# A nanobody against a MarR family regulator

The target was a DNA-binding MarR family transcriptional regulator from Pseudonocardiaceae.

Target sequence: MKPIGYYLKHLDTLINQSFDRALSDTDLTRRHWQLLNEARNGTLPDDPLVPDLVNRGWVAEGTLTPAGEAAFAATQTRVDTVRTALMGDLTVEEYTATVATLAKMAANLEKAHS

Starting nanobody: QVQLVESGGGLVQPGGSLRLSCAASGFTFSKYEMNWVRQPPGKGLEWVSDINLRGNSTTYADSVEGRFTIIRDNDKKMVYLQMTSLKTEDTAVYYCARGVGAGGGGDYIGPYEYEGQGTQVTVSS

This is the structural model for those sequences.
Amino acid sequence: MKPIGYYLKHLDTLINQSFDRALSDTDLTRRHWQLLNEARNGTLPDDPLVPDLVNRGWVAEGTLTPAGEAAFAATQTRVDTVRTALMGDLTVEEYTATVATLAKMAANLEKAHS
Amino acid sequence: QVQLVESGGGLVQPGGSLRLSCAASGFTFSKYEMNWVRQPPGKGLEWVSDINLRGNSTTYADSVEGRFTIIRDNDKKMVYLQMTSLKTEDTAVYYCARGVGAGGGGDYIGPYEYEGQGTQVTVSS
Repeated sequence: MKPIGYYLKHLDTLINQSFDRALSDTDLTRRHWQLLNEARNGTLPDDPLVPDLVNRGWVAEGTLTPAGEAAFAATQTRVDTVRTALMGDLTVEEYTATVATLAKMAANLEKAHS
Repeated sequence: QVQLVESGGGLVQPGGSLRLSCAASGFTFSKYEMNWVRQPPGKGLEWVSDINLRGNSTTYADSVEGRFTIIRDNDKKMVYLQMTSLKTEDTAVYYCARGVGAGGGGDYIGPYEYEGQGTQVTVSS
């Protein structure tokens, strides 16, 4: 069993690679997916990719257009393959407990740094 | 602590209607996307629908699109699933689930967070 730092870095790398595979036959990236979600929720930040979403007709006035809603749904289907692969045989309980433990570790270090 | 309590399930005939409710507490409800998922007998979990923070953007699984409507009430911290034209294949335990929080910069790929026991919907003659 390797130490926690190894798995944190390795898992992040694997998640990035999984996005690349899920979006491989598109010209969209993980960042496009993040921005589509932000636009869907009215929290779109200033980002160099925002003009691309506007040019595609997906975003107007910081929110999704009807074409953007369709693009979101189509991208969501592709990105769901990442979630499915990550979960594999994991139960919801195993995943939830792992996240809760990671959150506690983060909180412990935040407290120690303050 | 996060709590999600589903209700409104029951026995209904094909073609019937039901409205499921989900009462949420223990988190800032208006900052999270919400979902319905279901587990048919002897099968794994199946995603049904999601709704954004404000309730003005929704998506649906192909199998329920046009028949189910997801609604949220941020003041009451409630999520609903209005089901119409029910079919026998809609028989399942239905769970509401918390999605990813807004503005987190996350991957928007995490599993849905289920905290309730779900509510049984049975569609049969």

The site was almost entirely helical. At its polar end, target R40 formed salt bridges with binder E33 and D50 and hydrogen bonds with N52 and S57 of CDR2. Binder residues 106 to 114 ran from target R30, W33 and Q34 to a more hydrophobic surface that included F19, V82, M87 and Y95.

Numbering is sequential along each chain. All structures and binding outcomes were computed by a predictive model, and none was measured. Each design was made from the parent, meaning the best design up to that point.

## 1. N52T

Changing N52 of CDR2 to threonine was predicted to impair binding. The asparagine had rested against target R40 and hydrogen-bonded to its backbone. Threonine is shorter and branched, and may have been unable to reach that backbone, but the variant could not be placed reliably on the target.

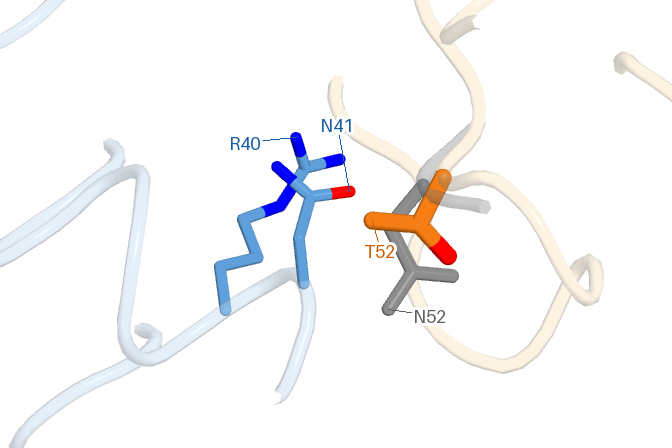
N52T beside target R40 and N41, with the old side chain in gray, the new one in orange and target residues in blue. Each close-up shows one of several predicted models, with close polar atoms joined by dashes; the discussion ignores those that don't recur across predictions.

## 2. N52D

N52D gave a far poorer predicted binder, with no dependable docking geometry. Aspartate might seem a natural partner for target R40, but the parent's hydrogen bond went to the backbone. Since aspartate keeps the shape of asparagine while lacking its amide NH2, the position probably needed a hydrogen-bond donor.

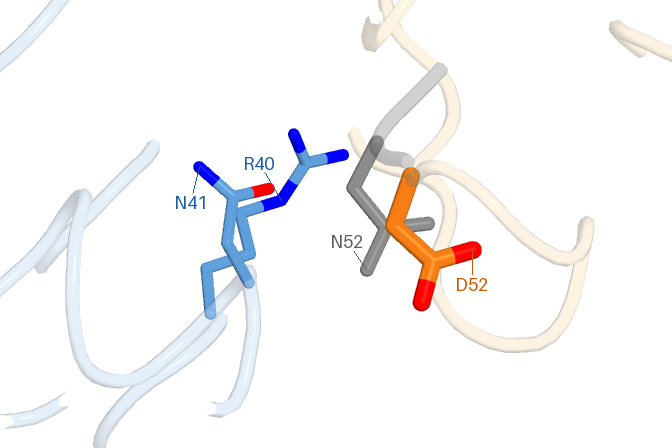
N52D with target R40 and N41.

## 3. D107S

The calculation favored D107S, and this design became the parent. Binder D107 had made a salt bridge with target R30 and a backbone hydrogen bond to W33, whereas serine only grazed R30 and Q34.

Binder Y108 also lost its packing against target W33, Q34 and N37, while binder I109 gained target L86 and binder P111 gained target V92. A closer fit on the hydrophobic surface may have outweighed the losses.

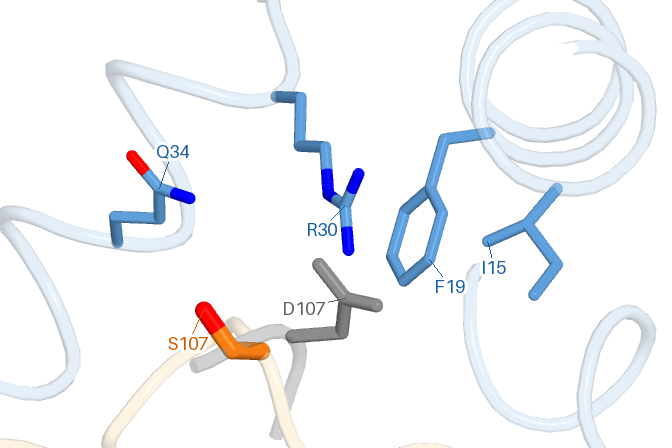
D107S among target I15, F19, R30 and Q34.

## 4. V100F

V100F left predicted binding essentially unchanged, and the parent was retained. Neither valine nor the larger phenylalanine made a persistent contact with the target, consistent with a position outside the interface.

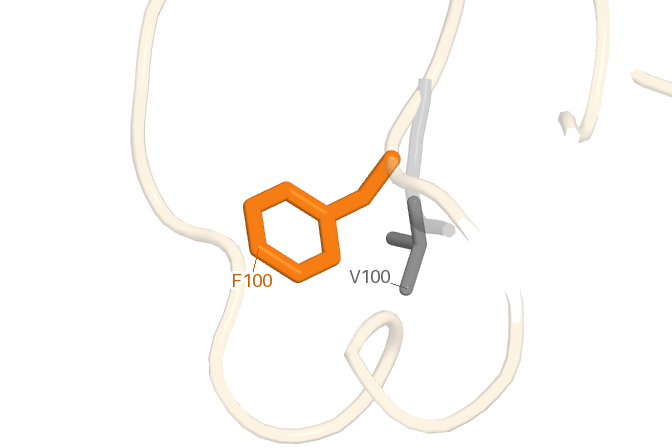
V100F, with no target residue near enough to be drawn.

## 5. T59D

T59D, in CDR2, was strongly disfavored by the calculation. Threonine had lain against target F72, A73 and Q76 while hydrogen-bonding to Q76, a role suited to its methyl and hydroxyl groups. No reliable complex emerged with aspartate, whose charge was plausibly costly to bury on this partly nonpolar patch.

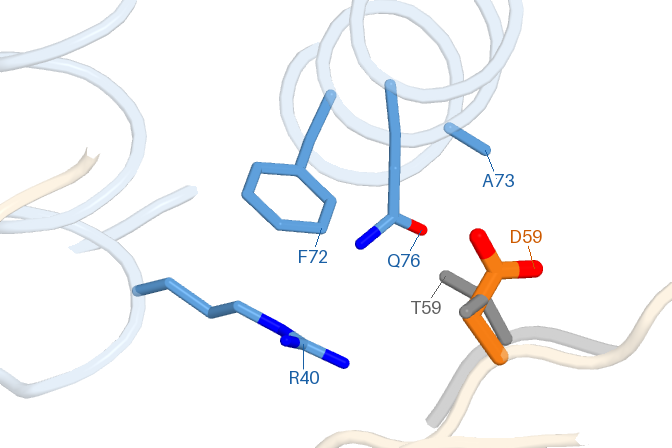
T59D with target R40, F72, A73 and Q76.

## 6. N52S/S57Y

Together, N52S/S57Y were predicted to impair binding severely. Both original CDR2 residues had packed against and hydrogen-bonded to target R40, and S57 had also bonded to target E69. The variant's placement was uncertain. Serine may have been too short at 52, or tyrosine too bulky at 57, but the effects could not be separated.

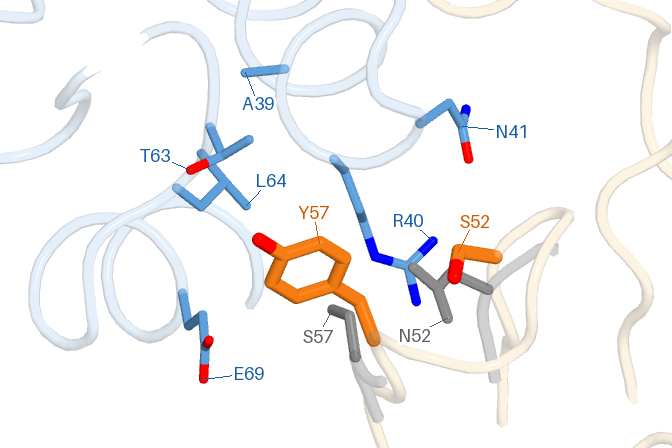
N52S/S57Y near target R40, N41, E69 and their neighbors.

## 7. E113L

E113L produced a better predicted binder and was carried forward alongside S107. The glutamate had made no lasting target contact, and leucine only brushed target V92 and T96. Binder Y108 regained its packing on target W33, Q34 and N37, although binder I109 lost target I15 and L86, and binder P111 lost target V92. With so little direct contact, the gain may have come from removing a charge beside a nonpolar surface or from resettling the loop.

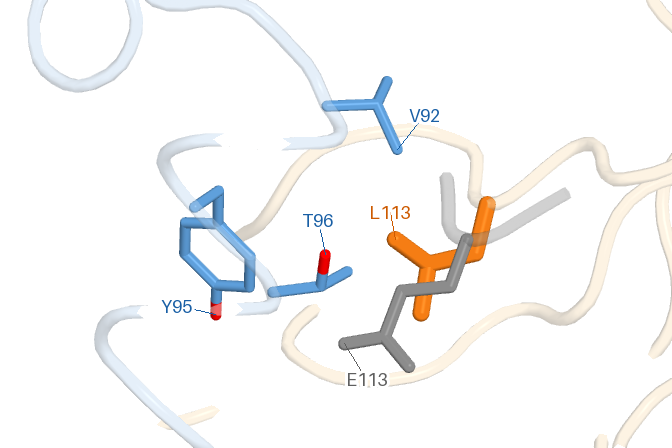
E113L beside target V92, Y95 and T96.

## 8. Y112L

With Y112L, the nanobody was a poorer predicted binder. Tyrosine had hydrogen-bonded to target D80 and lain against R83, whereas leucine did neither and merely skimmed V92. Elsewhere, binder Y108 gained a backbone hydrogen bond, but binder T59 and Y114 lost packing contacts. A flat aromatic ring probably suited the arginine better than a branched aliphatic group did.

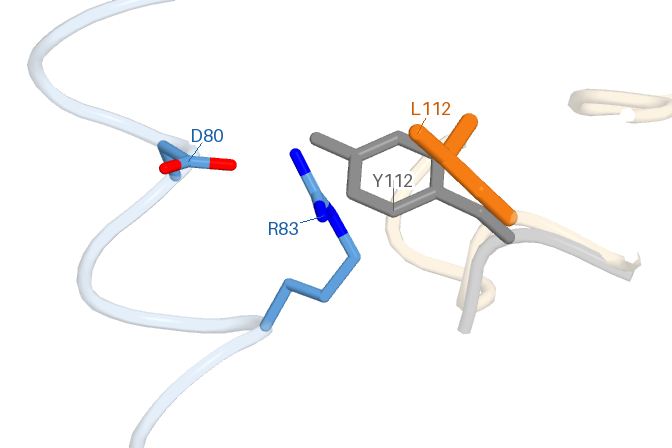
Y112L with target D80 and R83.

## 9. V100F/S107D

The pair V100F/S107D was predicted to improve binding, and both changes joined L113 in the new parent. Binder F100 still had no stable target contact. The restored D107 recovered its salt bridge with target R30 and its backbone bond to W33, and also met F19 and hydrogen-bonded to Q34. Binder I109 regained target L86, while binder Y114 lost target V92.

These contacts pointed to the aspartate, as did the earlier neutrality of V100F, but neither change was tested alone on this parent. Because serine had been preferred while E113 was present, the best residue at 107 apparently depended on the rest of the loop.

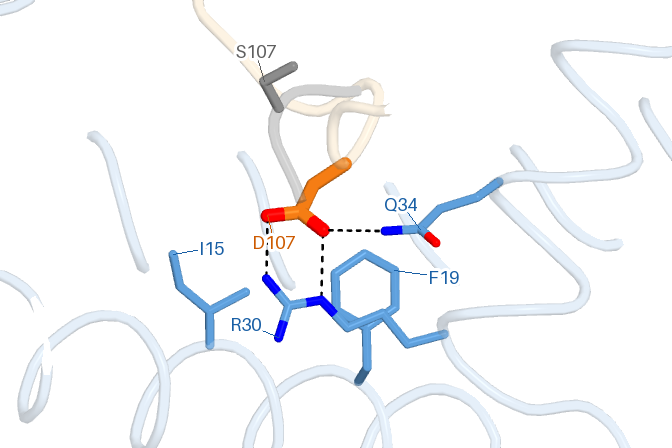
S107D among target I15, F19, R30 and Q34.

## 10. L113Y

The calculation disfavored L113Y. Leucine had lightly touched target V92 and T96, and tyrosine kept only a glancing contact with V92. Binder I109 gained target I15 but lost R83, binder D107 left target F19, and binder Y112 lost its bond to target D80. The larger ring seemed to disturb its neighbors while adding little of its own.

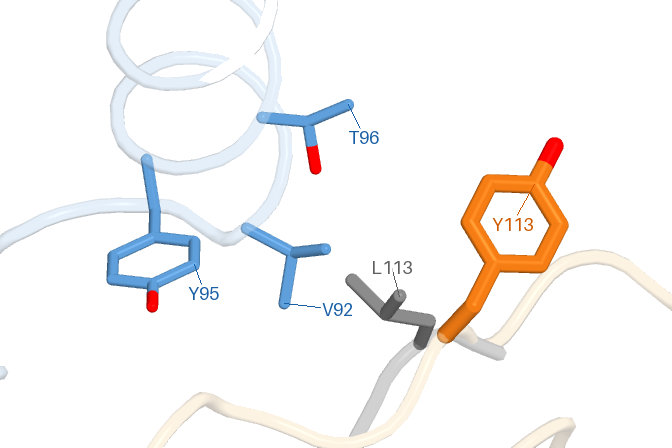
L113Y beside target V92, Y95 and T96.

## 11. P111A

P111A made a much poorer predicted binder. Proline had fitted against target M87 and Y95. Alanine retained target Y95 and added a backbone hydrogen bond to it, but lost M87. The pose shifted, bringing the binder's framework residues L45 and Y95 onto target V92 and stripping binder D107 of its contacts with target F19, W33 and Q34. The proline ring probably supplied both a packing surface and a backbone restraint.

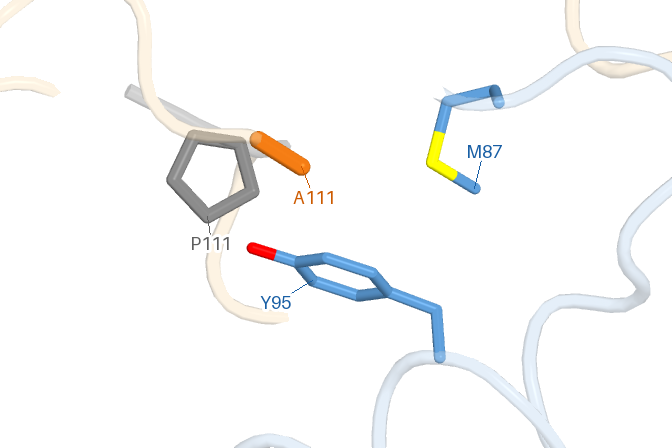
P111A with target M87 and Y95, the old binder superimposed on the new pose.

## 12. P111S

P111S was predicted to impair binding greatly. Serine lost target M87 and scarcely reached target Y95. Binder L45 and Y114 gained contact with target V92, but the hydrogen bonds from binder D107 to target Q34 and from binder Y112 to target D80 disappeared. As with alanine, the effects spread along the loop, suggesting a structural role for proline.

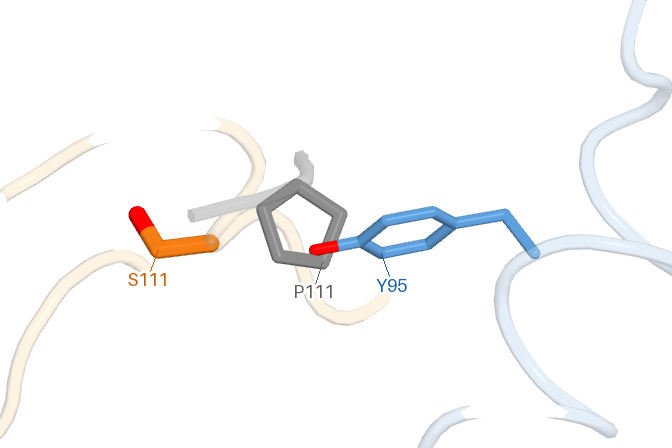
P111S beside target Y95, with the old binder overlaid on the new pose.

## 13. Y108L/L113S

The design carrying Y108L/L113S was heavily disfavored by the calculation. Leucine at 108 preserved the contacts with target W33, Q34 and N37, but lost tyrosine's packing and hydrogen bond with E38. Serine at 113 had no consistent target contact, and binder D107 lost its contacts with target F19, W33 and Q34. Losing the long, hydroxyl-bearing ring was a plausible cost, although either change could have contributed.

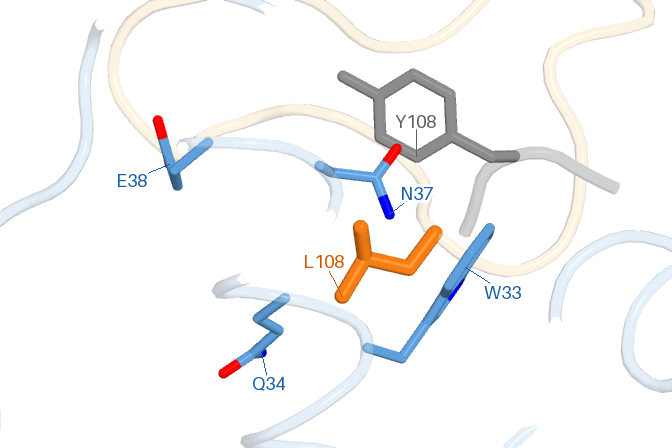
Y108L against target W33, Q34, N37 and E38.

## 14. N52Y

A far poorer predicted binder resulted from N52Y. The model gave no trustworthy arrangement to compare with the parent's packing and hydrogen bond at target R40. Tyrosine can donate a hydrogen bond, but its hydroxyl probably lay too far out to replace the compact amide.

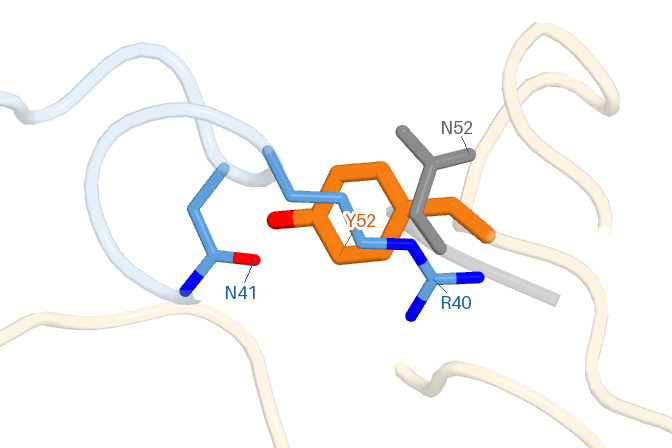
N52Y with target R40 and N41.

## 15. N52H/Y112R

N52H/Y112R was predicted to impair binding sharply, and no well-defined complex was obtained. The changes replaced both the amide that engaged target R40 and the ring that lay on target R83 and hydrogen-bonded to D80 and R83. Arginine might have paired with D80, but risked repulsion from R83. The earlier results made binder position 52 a likely contributor without isolating it.

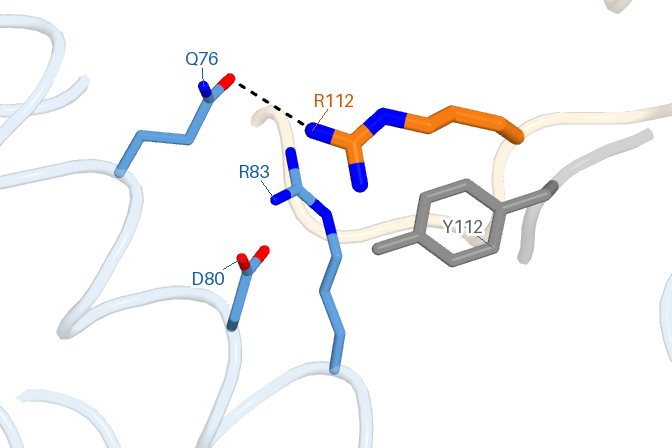
Y112R near target Q76, D80 and R83.

## 16. Y112W

Predicted binding was about the same with Y112W, so the parent kept tyrosine. Tryptophan still lay against target R83, although the hydrogen bonds to D80 and R83 were gone, as was binder I109's contact with R83. Taken with the leucine result, this suggested that the aromatic face mattered more than the hydroxyl.

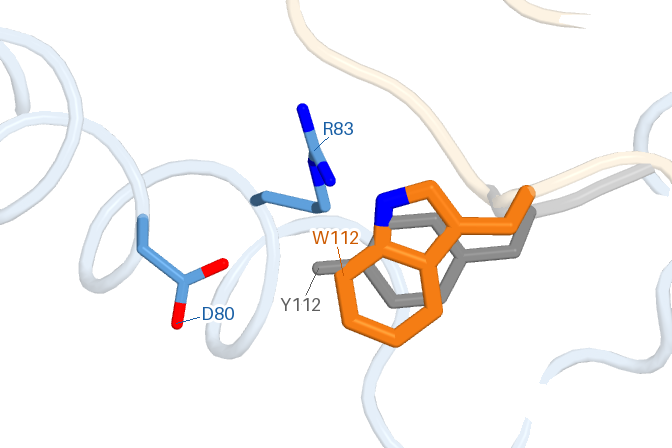
Y112W with target D80 and R83.

## 17. P111F

The calculation strongly disfavored P111F. Phenylalanine contacted target Y95 but not M87, and binder D107, I109 and Y112 lost contacts with target F19, L86 and D80, respectively. A large hydrophobic group thus could not replace proline either, which implied that ring shape and backbone geometry were what counted.

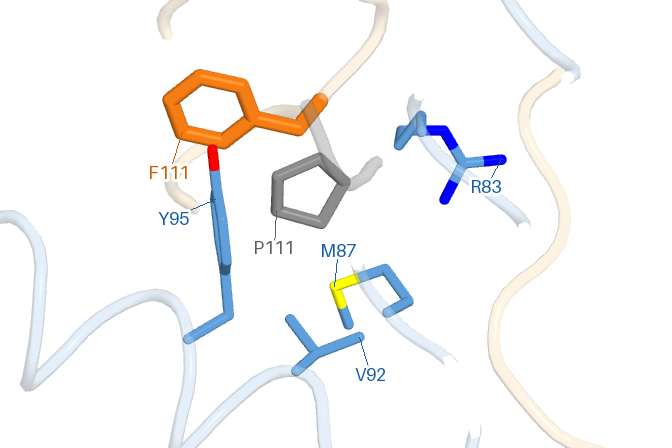
P111F among target R83, M87, V92 and Y95.

## The resulting design

Design 9 was the best overall and a far better predicted binder than the starting nanobody, although its modelled interface was only moderately certain. Its net changes were V100F/E113L, since position 107 had returned to aspartate.

Final sequence: QVQLVESGGGLVQPGGSLRLSCAASGFTFSKYEMNWVRQPPGKGLEWVSDINLRGNSTTYADSVEGRFTIIRDNDKKMVYLQMTSLKTEDTAVYYCARGFGAGGGGDYIGPYLYEGQGTQVTVSS

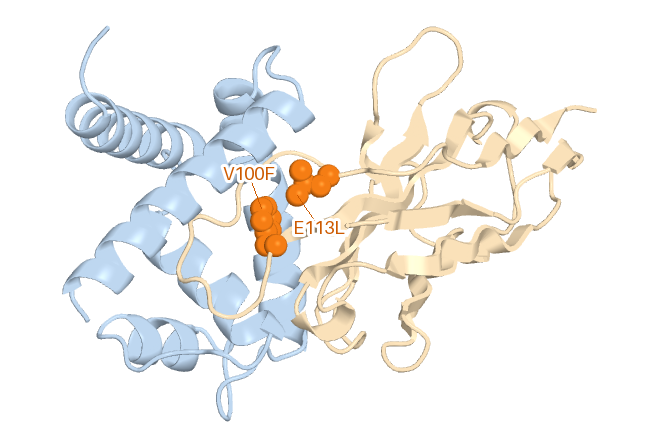
The whole final complex, with the target in pale blue, the binder in pale orange and side chains differing from the start as orange spheres.

## What the target wanted from a binder

Around target R40, the predictions favored compact polar side chains. Binder E33 and D50, never varied, supplied salt bridges, while N52 and S57 supplied hydrogen bonds. Every design that replaced N52 was disfavored, as was aspartate in place of binder T59 beside target F72.

Along the binder's long loop, the favored arrangement had D107 facing target R30, Y108 reaching target E38, I109 on the hydrophobic surface and P111 against target M87 and Y95. Binder position 112 suited an aromatic ring, either tyrosine or tryptophan, against target R83. Leucine was preferred to glutamate or tyrosine at 113, position 100 accepted valine or phenylalanine, and the preference at 107 depended on context. Above all, the predictions argued against replacing N52 or P111, placing a negative charge at 59, or giving up Y108 and L113 together.